Client: The target is a bacterial XRE family transcriptional regulator: MIIGYSEDDIPFQSRITYPMIRWIRLSKNLTQEQFGQACRIDQSVLTRIETGEIDLSLNYESRILKGCKRLNISDHTIQSIKELVQQTGE

The starting antibody Fv, numbered sequentially along each chain (heavy, HC; light, LC), is: VH: QVQLVQSGAEVKKPGASVKVSCKASGYSLTHQKVNWMRQAPGQGLEWMGWILPFNGLITYADKFQGRVTFTLDTSISTAYMELSRLRSDDTAVYYCARGDPSTSYGFLVYWGQGTLVTVSS VL: DVVMTQSPLSLPVTLGQPASISCRSSQSLLEGDFSNNLHWYLQKPGQSPQLLIYLVSNRASGVPDRFSGSGSGTDFTLKISRVEAEDVGVYYCMQDLYSPYTFGQGTKLEIK

Backbone model:
């Protein structure tokens, strides 16, 4: 089961876009390596996701959301970052 | 809402080059990859690669490596695909396409109208 | 390259009858434990392709509920419960898990 989703009811809009990841990570003053450990994503892969080189798939989005939960990064914080990123770039 | 408008049809000789433009309106070209596909007459779709406007990263499909170049002019929200050393089997409709800005999933939501490139002697 | 194989390639259907299109990939399209990176596009006559189904079974905005998708791993199916005249066109499955991204050959749906 994907966090907050059923397999047949995946929302069109993602909760996270790749420009958000750096800001989510920095909300807890974490390095890519530290954030990757919380998300169970290898640091080199996380770097490439942050740049958009590797797609932020549903699989990686789910891992990052689980990492956010482990780090006590609230849904409110994530939504606030999403709104800020959308205001500045889309 | 979001529109991708491509340049008009072109007729080229073998050995020439063609440059197709893809102008975005309704949102900027920031973080969604611009994908390029082509479709030969009566045939299916073939992916050529993408360019990411955010940082200029490019992936070319191996088949086109060395002949295709993707570029951007972000000041006018326009992506370009240039194909060189044209052959008659490059005759196709060329499409640009993008995902939706609200998602990071790579499936292609917005498509340009297509640009017919005809290569004939 | 991941080969996407559609069946049938030509699909004449009587108005109001169901239609079914098969898509098989040469490699599993499941990413991790969660998602299959398989999408369906419809290219109506004289038009650009349009997204129909994303991630196997999720209808894009404005797509009628008579369209449904299913499958996992390497075998996927698009179904139309009751074909209407506006459903005419070429249907493509597409994978974007592996580079290069690849499309099926297309299935041309026609009203007979």
């Amino acid at each position: 089961m994907i966090i907050g989703y059923s397999e047949d009811d995946i929302p069109f809009q993602s909760r996270i876009t790749y420009p958000m990841i750096r800001w989510i990570r920095l909300s807890k003053n974490l390095t890519q390596e530290q954030f990757g450990q919380a998300c169970r994503i290898d640091q080199s892969v996380l770097t490439r996701i942050e740049t958009g080189e590797i797609d932020l798939s549903l699989n990686y989005e789910s891992r990052i959301l689980k990492g956010c939960k482990r780090l006590n990064i609230s849904d409110h914080t994530i939504q606030s970052i999403k709104e800020l990123v959308q205001q500045t770039g889309e | 809402q979001v529109q991708l408008v491509q340049s008009g049809a072109e007729v080229k000789k073998p050995g020439a080059s063609v440059k197709v433009s893809c102008k975005a309106s309704g949102y900027s070209l920031t973080h969604q990859k611009v994908n390029w596909m082509r479709q030969a007459p009566g045939q299916g779709l073939e992916w050529m690669g993408w360019i990411l406007p955010f940082n200029g990263l490019i992936t070319y499909a191996d088949k086109f490596q060395g002949r295709v170049t993707f570029t951007l002019d972000t000041s006018i929200s326009t992506a370009y695909m240039e194909l060189s050393r044209l052959r008659s089997d490059d005759t196709a409709v060329y499409y640009c396409a993008r995902g939706d800005p609200s998602t990071s999933y790579g499936f292609l939501v917005y498509w340009g109208q297509g640009t017919l490139v005809t290569v004939s002697s | 390259d991941v080969v996407m194989t559609q069946s049938p390639l030509s699909l004449p259907v009587t108005l109001g009858q169901p239609a079914s299109i098969s898509c098989r990939s040469s490699q599993s399209l499941l990413e991790g434990d969660f998602s299959n990176n398989l999408h369906w596009y419809l290219q109506k006559p004289g038009q650009s392709p349009q997204l129909l189904i994303y991630l196997v079974s999720n209808r894009a905005s404005g797509v009628p509920d008579r369209f449904s998708g299913s499958g996992s791993g390497t075998d996927f199916t698009l179904k139309i419960s009751r074909v209407e005249a506006e459903d005419v066109g070429v249907y493509y499955c597409m994978q974007d898990l592996y580079s290069p991204y690849t499309f099926g050959q297309g299935t041309k749906l026609e009203i007979k």

Consultant: All structures and effects on binding here are computed, not measured.

Client: Is LC E31Q a gain-of-affinity swap?

Consultant: No, it reduces predicted affinity. In CDR-L1, E31 hydrogen-bonds to target S57 and rests against N59. The glutamine variant cannot be placed reliably, so any role for the negative charge is a guess.

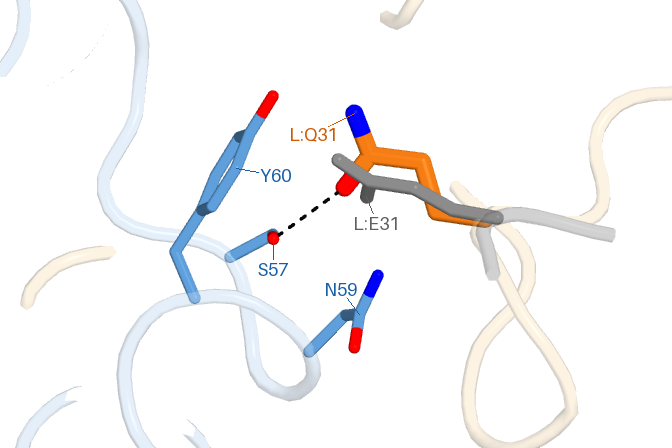
LC E31Q near target S57, N59 and Y60, with the old side chain gray, the new one orange and target residues blue. Only one of the repeated predictions is pictured each time, with dashes for its possible hydrogen bonds; the description keeps to bonds found in a majority of the models.

Client: Which direction does binding move with LC N58D?

Consultant: Sharply downward, by prediction. This CDR-L2 asparagine touches target I10 and hydrogen-bonds to its backbone. The variant has no dependable structure, but aspartate cannot donate that kind of bond and may be repelled by target E7, D8 and D9.

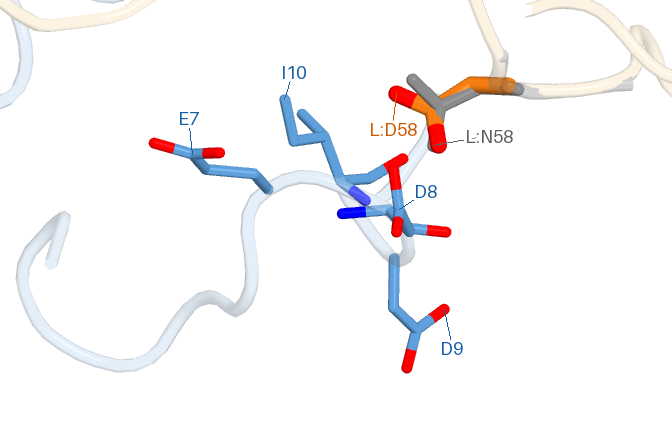
LC N58D, overlaid on the earlier pose, with target E7, D8, D9 and I10.

Client: Does the HC H31Y variant outperform the current lead?

Consultant: Yes, it is predicted to bind better and becomes the current lead. This CDR-H1 position keeps its backbone hydrogen bond to target Y18 and its packing against Y18 and P19, while trading E90 for G89. The larger ring may fit better, though LC contacts also change.

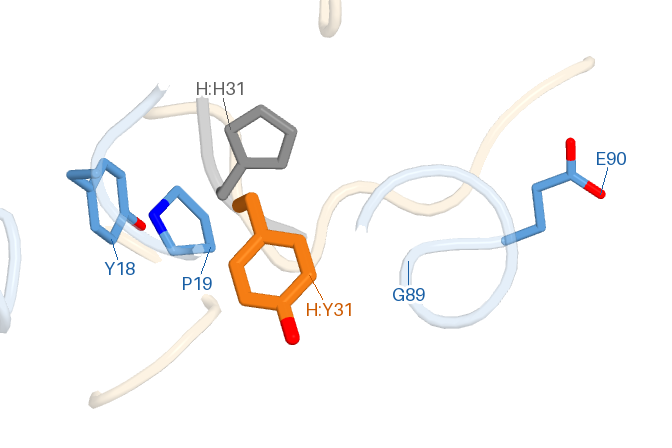
HC H31Y with target Y18, P19, G89 and E90.

Client: What happens to affinity when LC F34I is introduced?

Consultant: Predicted affinity holds steady, so F34 stays. Both side chains reach from CDR-L1 to target L58 and N59, with isoleucine touching I2 instead of S62. A ring seems optional here.

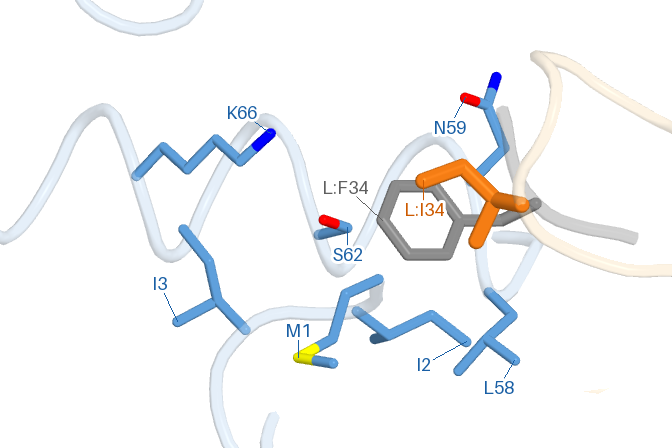
LC F34I with target I2, L58, N59 and S62.

Client: Imagine the current lead with only HC L57I changed. How does it compare?

Consultant: Its expected affinity is comparable, and leucine stays. Either residue lies against target E53 from CDR-H2, suggesting that branching matters little for this contact.

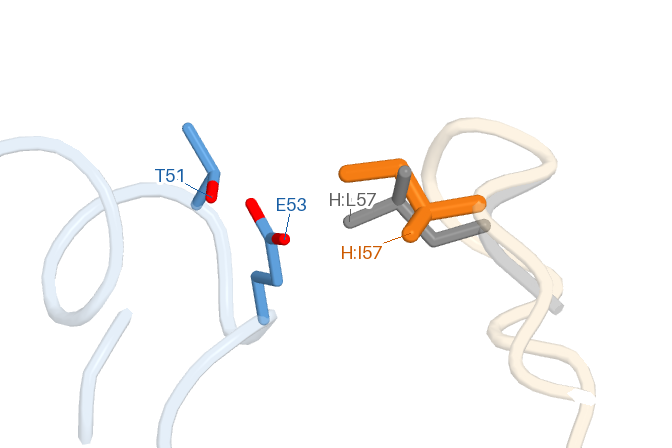
HC L57I beside target T51 and E53.

Client: Does HC N55D bring a gain in affinity?

Consultant: No, computed affinity drops. The CDR-H2 asparagine hydrogen-bonds to the backbone of target T51, which aspartate only grazes. That backbone probably needs a donor, which an amide supplies and a carboxylate does not.

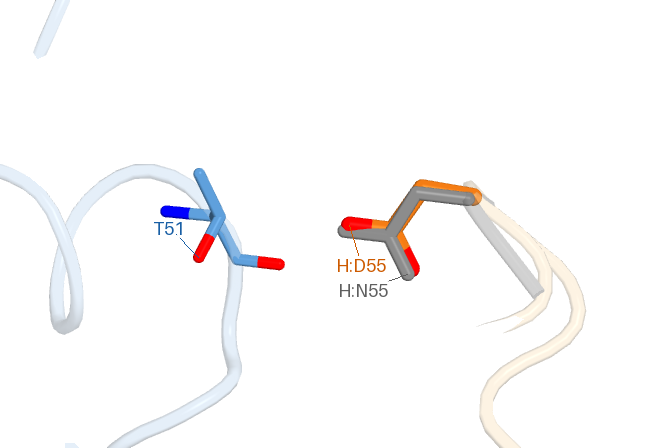
HC N55D beside target T51.

Client: Which way does binding go with LC Y54K?

Consultant: Downward, in the prediction. This framework tyrosine covers target P11 and F12 and hydrogen-bonds to the backbone of I10 and F12. Lysine retains only packing against F12, and HC D100 and HC F107 lose touch with that residue. The tyrosine appears to organize a pocket shared by both chains.

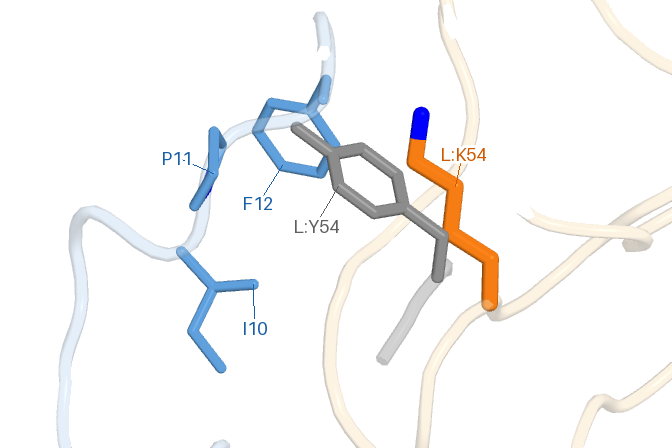
LC Y54K with target I10, P11 and F12.

Client: Does HC F107E outperform the current lead at binding?

Consultant: No, it is predicted to underperform. F107 in CDR-H3 sits against target F12, whereas glutamate finds no lasting partner. The pose shifts, and HC D100 and HC V109 also leave F12. A charge likely suits this nonpolar pocket poorly.

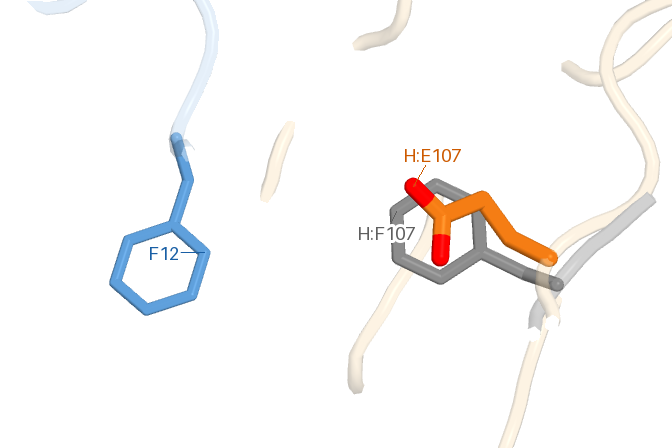
HC F107E beside target F12.

Client: What does HC L52Q do to affinity?

Consultant: Modelled affinity falls. The CDR-H2 leucine nestles against target Y18 and G52, and glutamine replaces that packing with hydrogen bonds to Y18 and the G52 backbone. Those bonds may not repay the lost packing and the cost of taking an amide out of water.

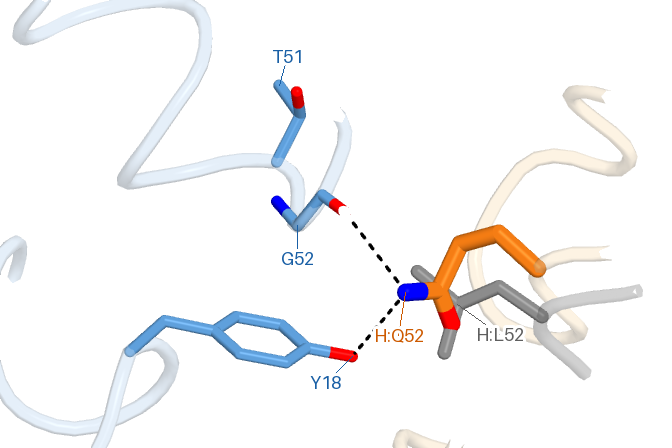
HC L52Q with target Y18, T51 and G52.

Client: Suppose a step changes only LC G32A. How does affinity compare?

Consultant: It is predicted to be lower. Either residue merely brushes target N59 from CDR-L1, so local contacts do not explain it. The pose moves, however, and HC Y105 loses target S14 and E61. Perhaps glycine permits a loop shape that alanine strains.

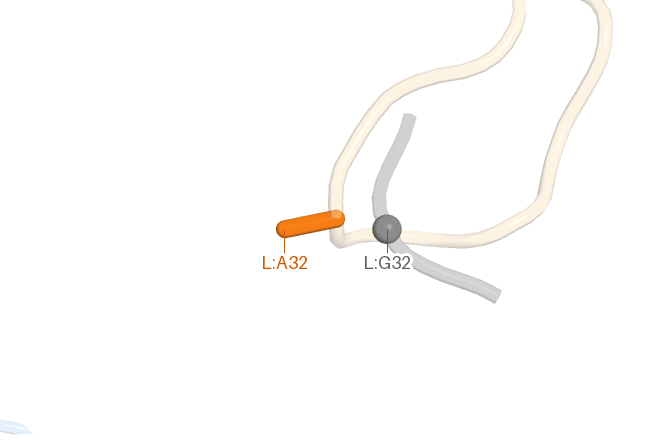
LC G32A, with the old binder overlaid on the new pose and no target residue close enough to draw.

Client: Is HC F54D a gain-of-affinity swap?

Consultant: Yes, predicted affinity improves, and it joins HC H31Y in the current lead. Phenylalanine at this CDR-H2 position simply leans on target Y18, while aspartate keeps contact and adds a hydrogen bond. Pairing with the tyrosine hydroxyl plausibly helps. Nearby, HC K33 gains a bond to the target G52 backbone, while HC Y31 loses its backbone bond to Y18.

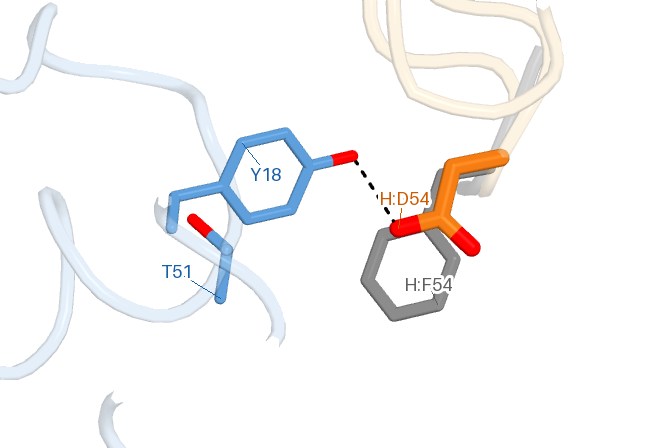
HC F54D with target Y18 and T51.

Client: Which direction does binding move with LC Y101R?

Consultant: Upward, by prediction, so this swap is carried forward too. The CDR-L3 tyrosine's hydrogen bond to target D55 becomes a salt bridge. HC K33 already pairs with D55, and this acidic spot seems to welcome more positive charge.

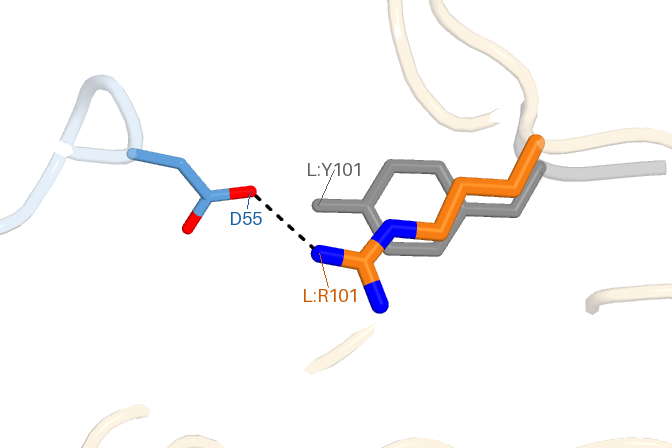
LC Y101R beside target D55.

Client: Does HC Y31P bind better than the current lead?

Consultant: No, it is expected to bind less well. Proline still touches target Y18 but gives up P19 and G89. The binder repositions, and HC S102 and HC S104 lose backbone hydrogen bonds with target S14. Proline probably lacks the reach of histidine or tyrosine, and may distort the loop.

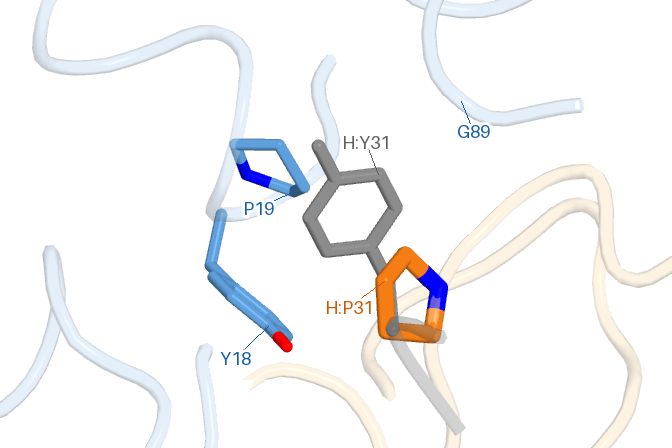
HC Y31P with target Y18, P19 and G89.

Client: What happens to affinity with HC L52V?

Consultant: Computed affinity falls. Valine keeps target G52 but no longer reaches Y18, and HC Y31 loses its packing there too. Taken with the glutamine step, this suggests the position needs both leucine's length and its nonpolar character.

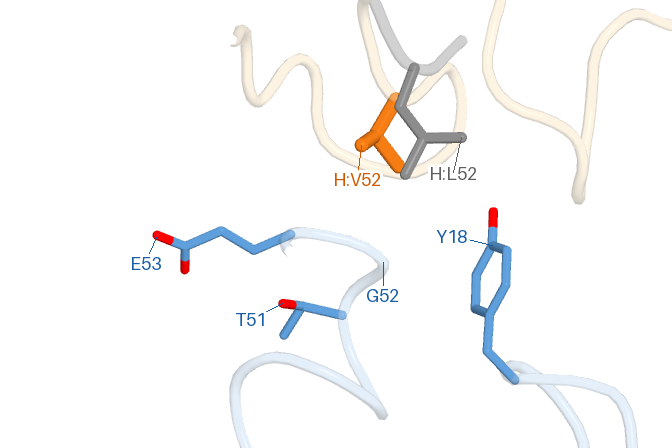
HC L52V with target Y18, T51, G52 and E53.

Client: Picture a version differing only by HC S102L. Where does its affinity stand?

Consultant: Roughly unchanged in the prediction, so serine stays. Leucine preserves this CDR-H3 position's contact with target Q13 and its backbone-to-backbone bond with S14, and also reaches Q86. A main-chain bond needs no particular side chain, which may explain the tolerance.

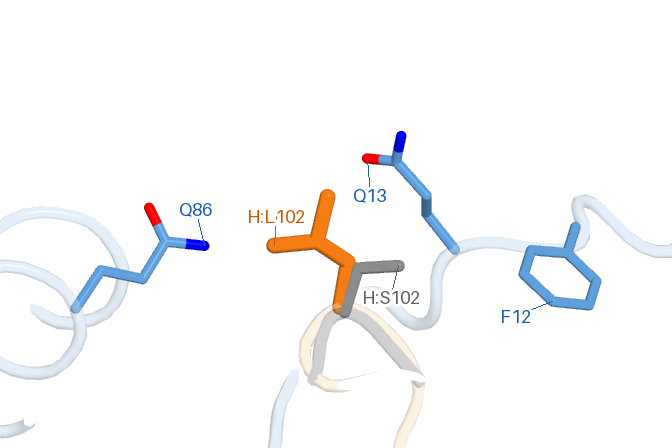
HC S102L with target F12, Q13 and Q86.

Client: Does HC D54I raise affinity?

Consultant: No, it lowers predicted affinity. Isoleucine cannot form aspartate's hydrogen bond to target Y18 and hardly reaches it, and the bonds made by HC S104 rearrange. Since aspartate also beats phenylalanine, an acceptor seems more useful here than nonpolar bulk.

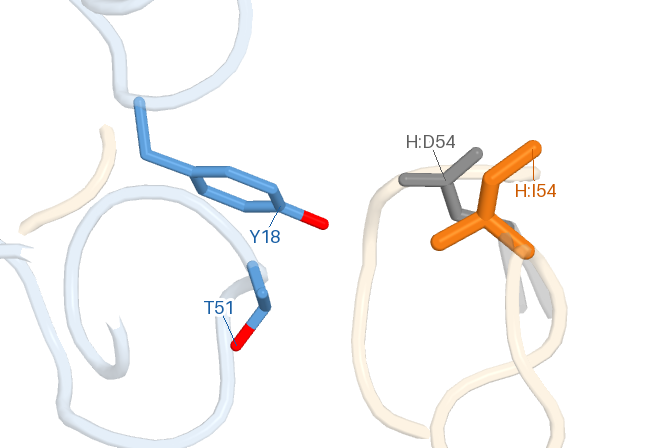
HC D54I with target Y18 and T51.

Client: Where does binding move with LC F34Y?

Consultant: Nowhere; predicted binding stays about flat, and F34 is retained. Tyrosine keeps target N59 and S62, exchanges I2 for L58 and adds a hydrogen bond to S62. That bond may merely replace one with water, as phenylalanine, isoleucine and tyrosine all seem to serve.

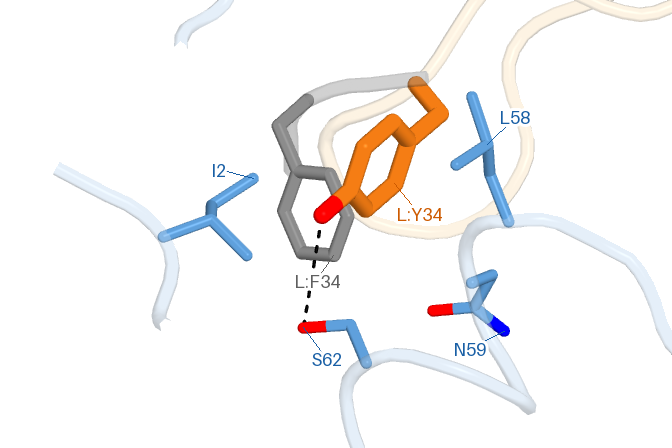
LC F34Y with target I2, L58, N59 and S62.

Client: Which design is best overall?

Consultant: The one carrying HC H31Y, HC F54D and LC Y101R. It is predicted to bind far better than the start, with a confidently modelled interface: VH: QVQLVQSGAEVKKPGASVKVSCKASGYSLTYQKVNWMRQAPGQGLEWMGWILPDNGLITYADKFQGRVTFTLDTSISTAYMELSRLRSDDTAVYYCARGDPSTSYGFLVYWGQGTLVTVSS VL: DVVMTQSPLSLPVTLGQPASISCRSSQSLLEGDFSNNLHWYLQKPGQSPQLLIYLVSNRASGVPDRFSGSGSGTDFTLKISRVEAEDVGVYYCMQDLYSPRTFGQGTKLEIK

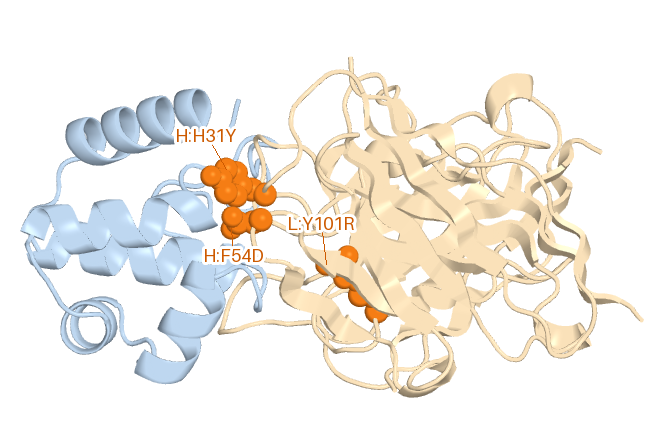
The whole final complex, with the target pale blue, the binder pale orange and side chains that differ from the start as orange spheres.

Client: What does this target want from a binder?

Consultant: The predictions favor aromatic residues at LC 54 and HC 107 around target F12. Around target Y18, they favor tyrosine at HC 31, leucine at HC 52 and a hydrogen-bonding aspartate at HC 54. Target D55 is best met by positive charge, with LC R101 joining HC K33.

They also favor keeping asparagine at HC 55 and LC 58 against the target backbone, along with LC G32 and LC E31, though the reasons for those LC preferences are uncertain. LC 34, HC 57 and HC 102 accept the swaps tried without clear gain.

They argue against charges in the pocket for target F12, acids replacing backbone-binding amides, proline at HC 31, and a shorter or polar residue at HC 52. A new hydrogen bond does not guarantee better predicted binding, especially when it costs existing packing.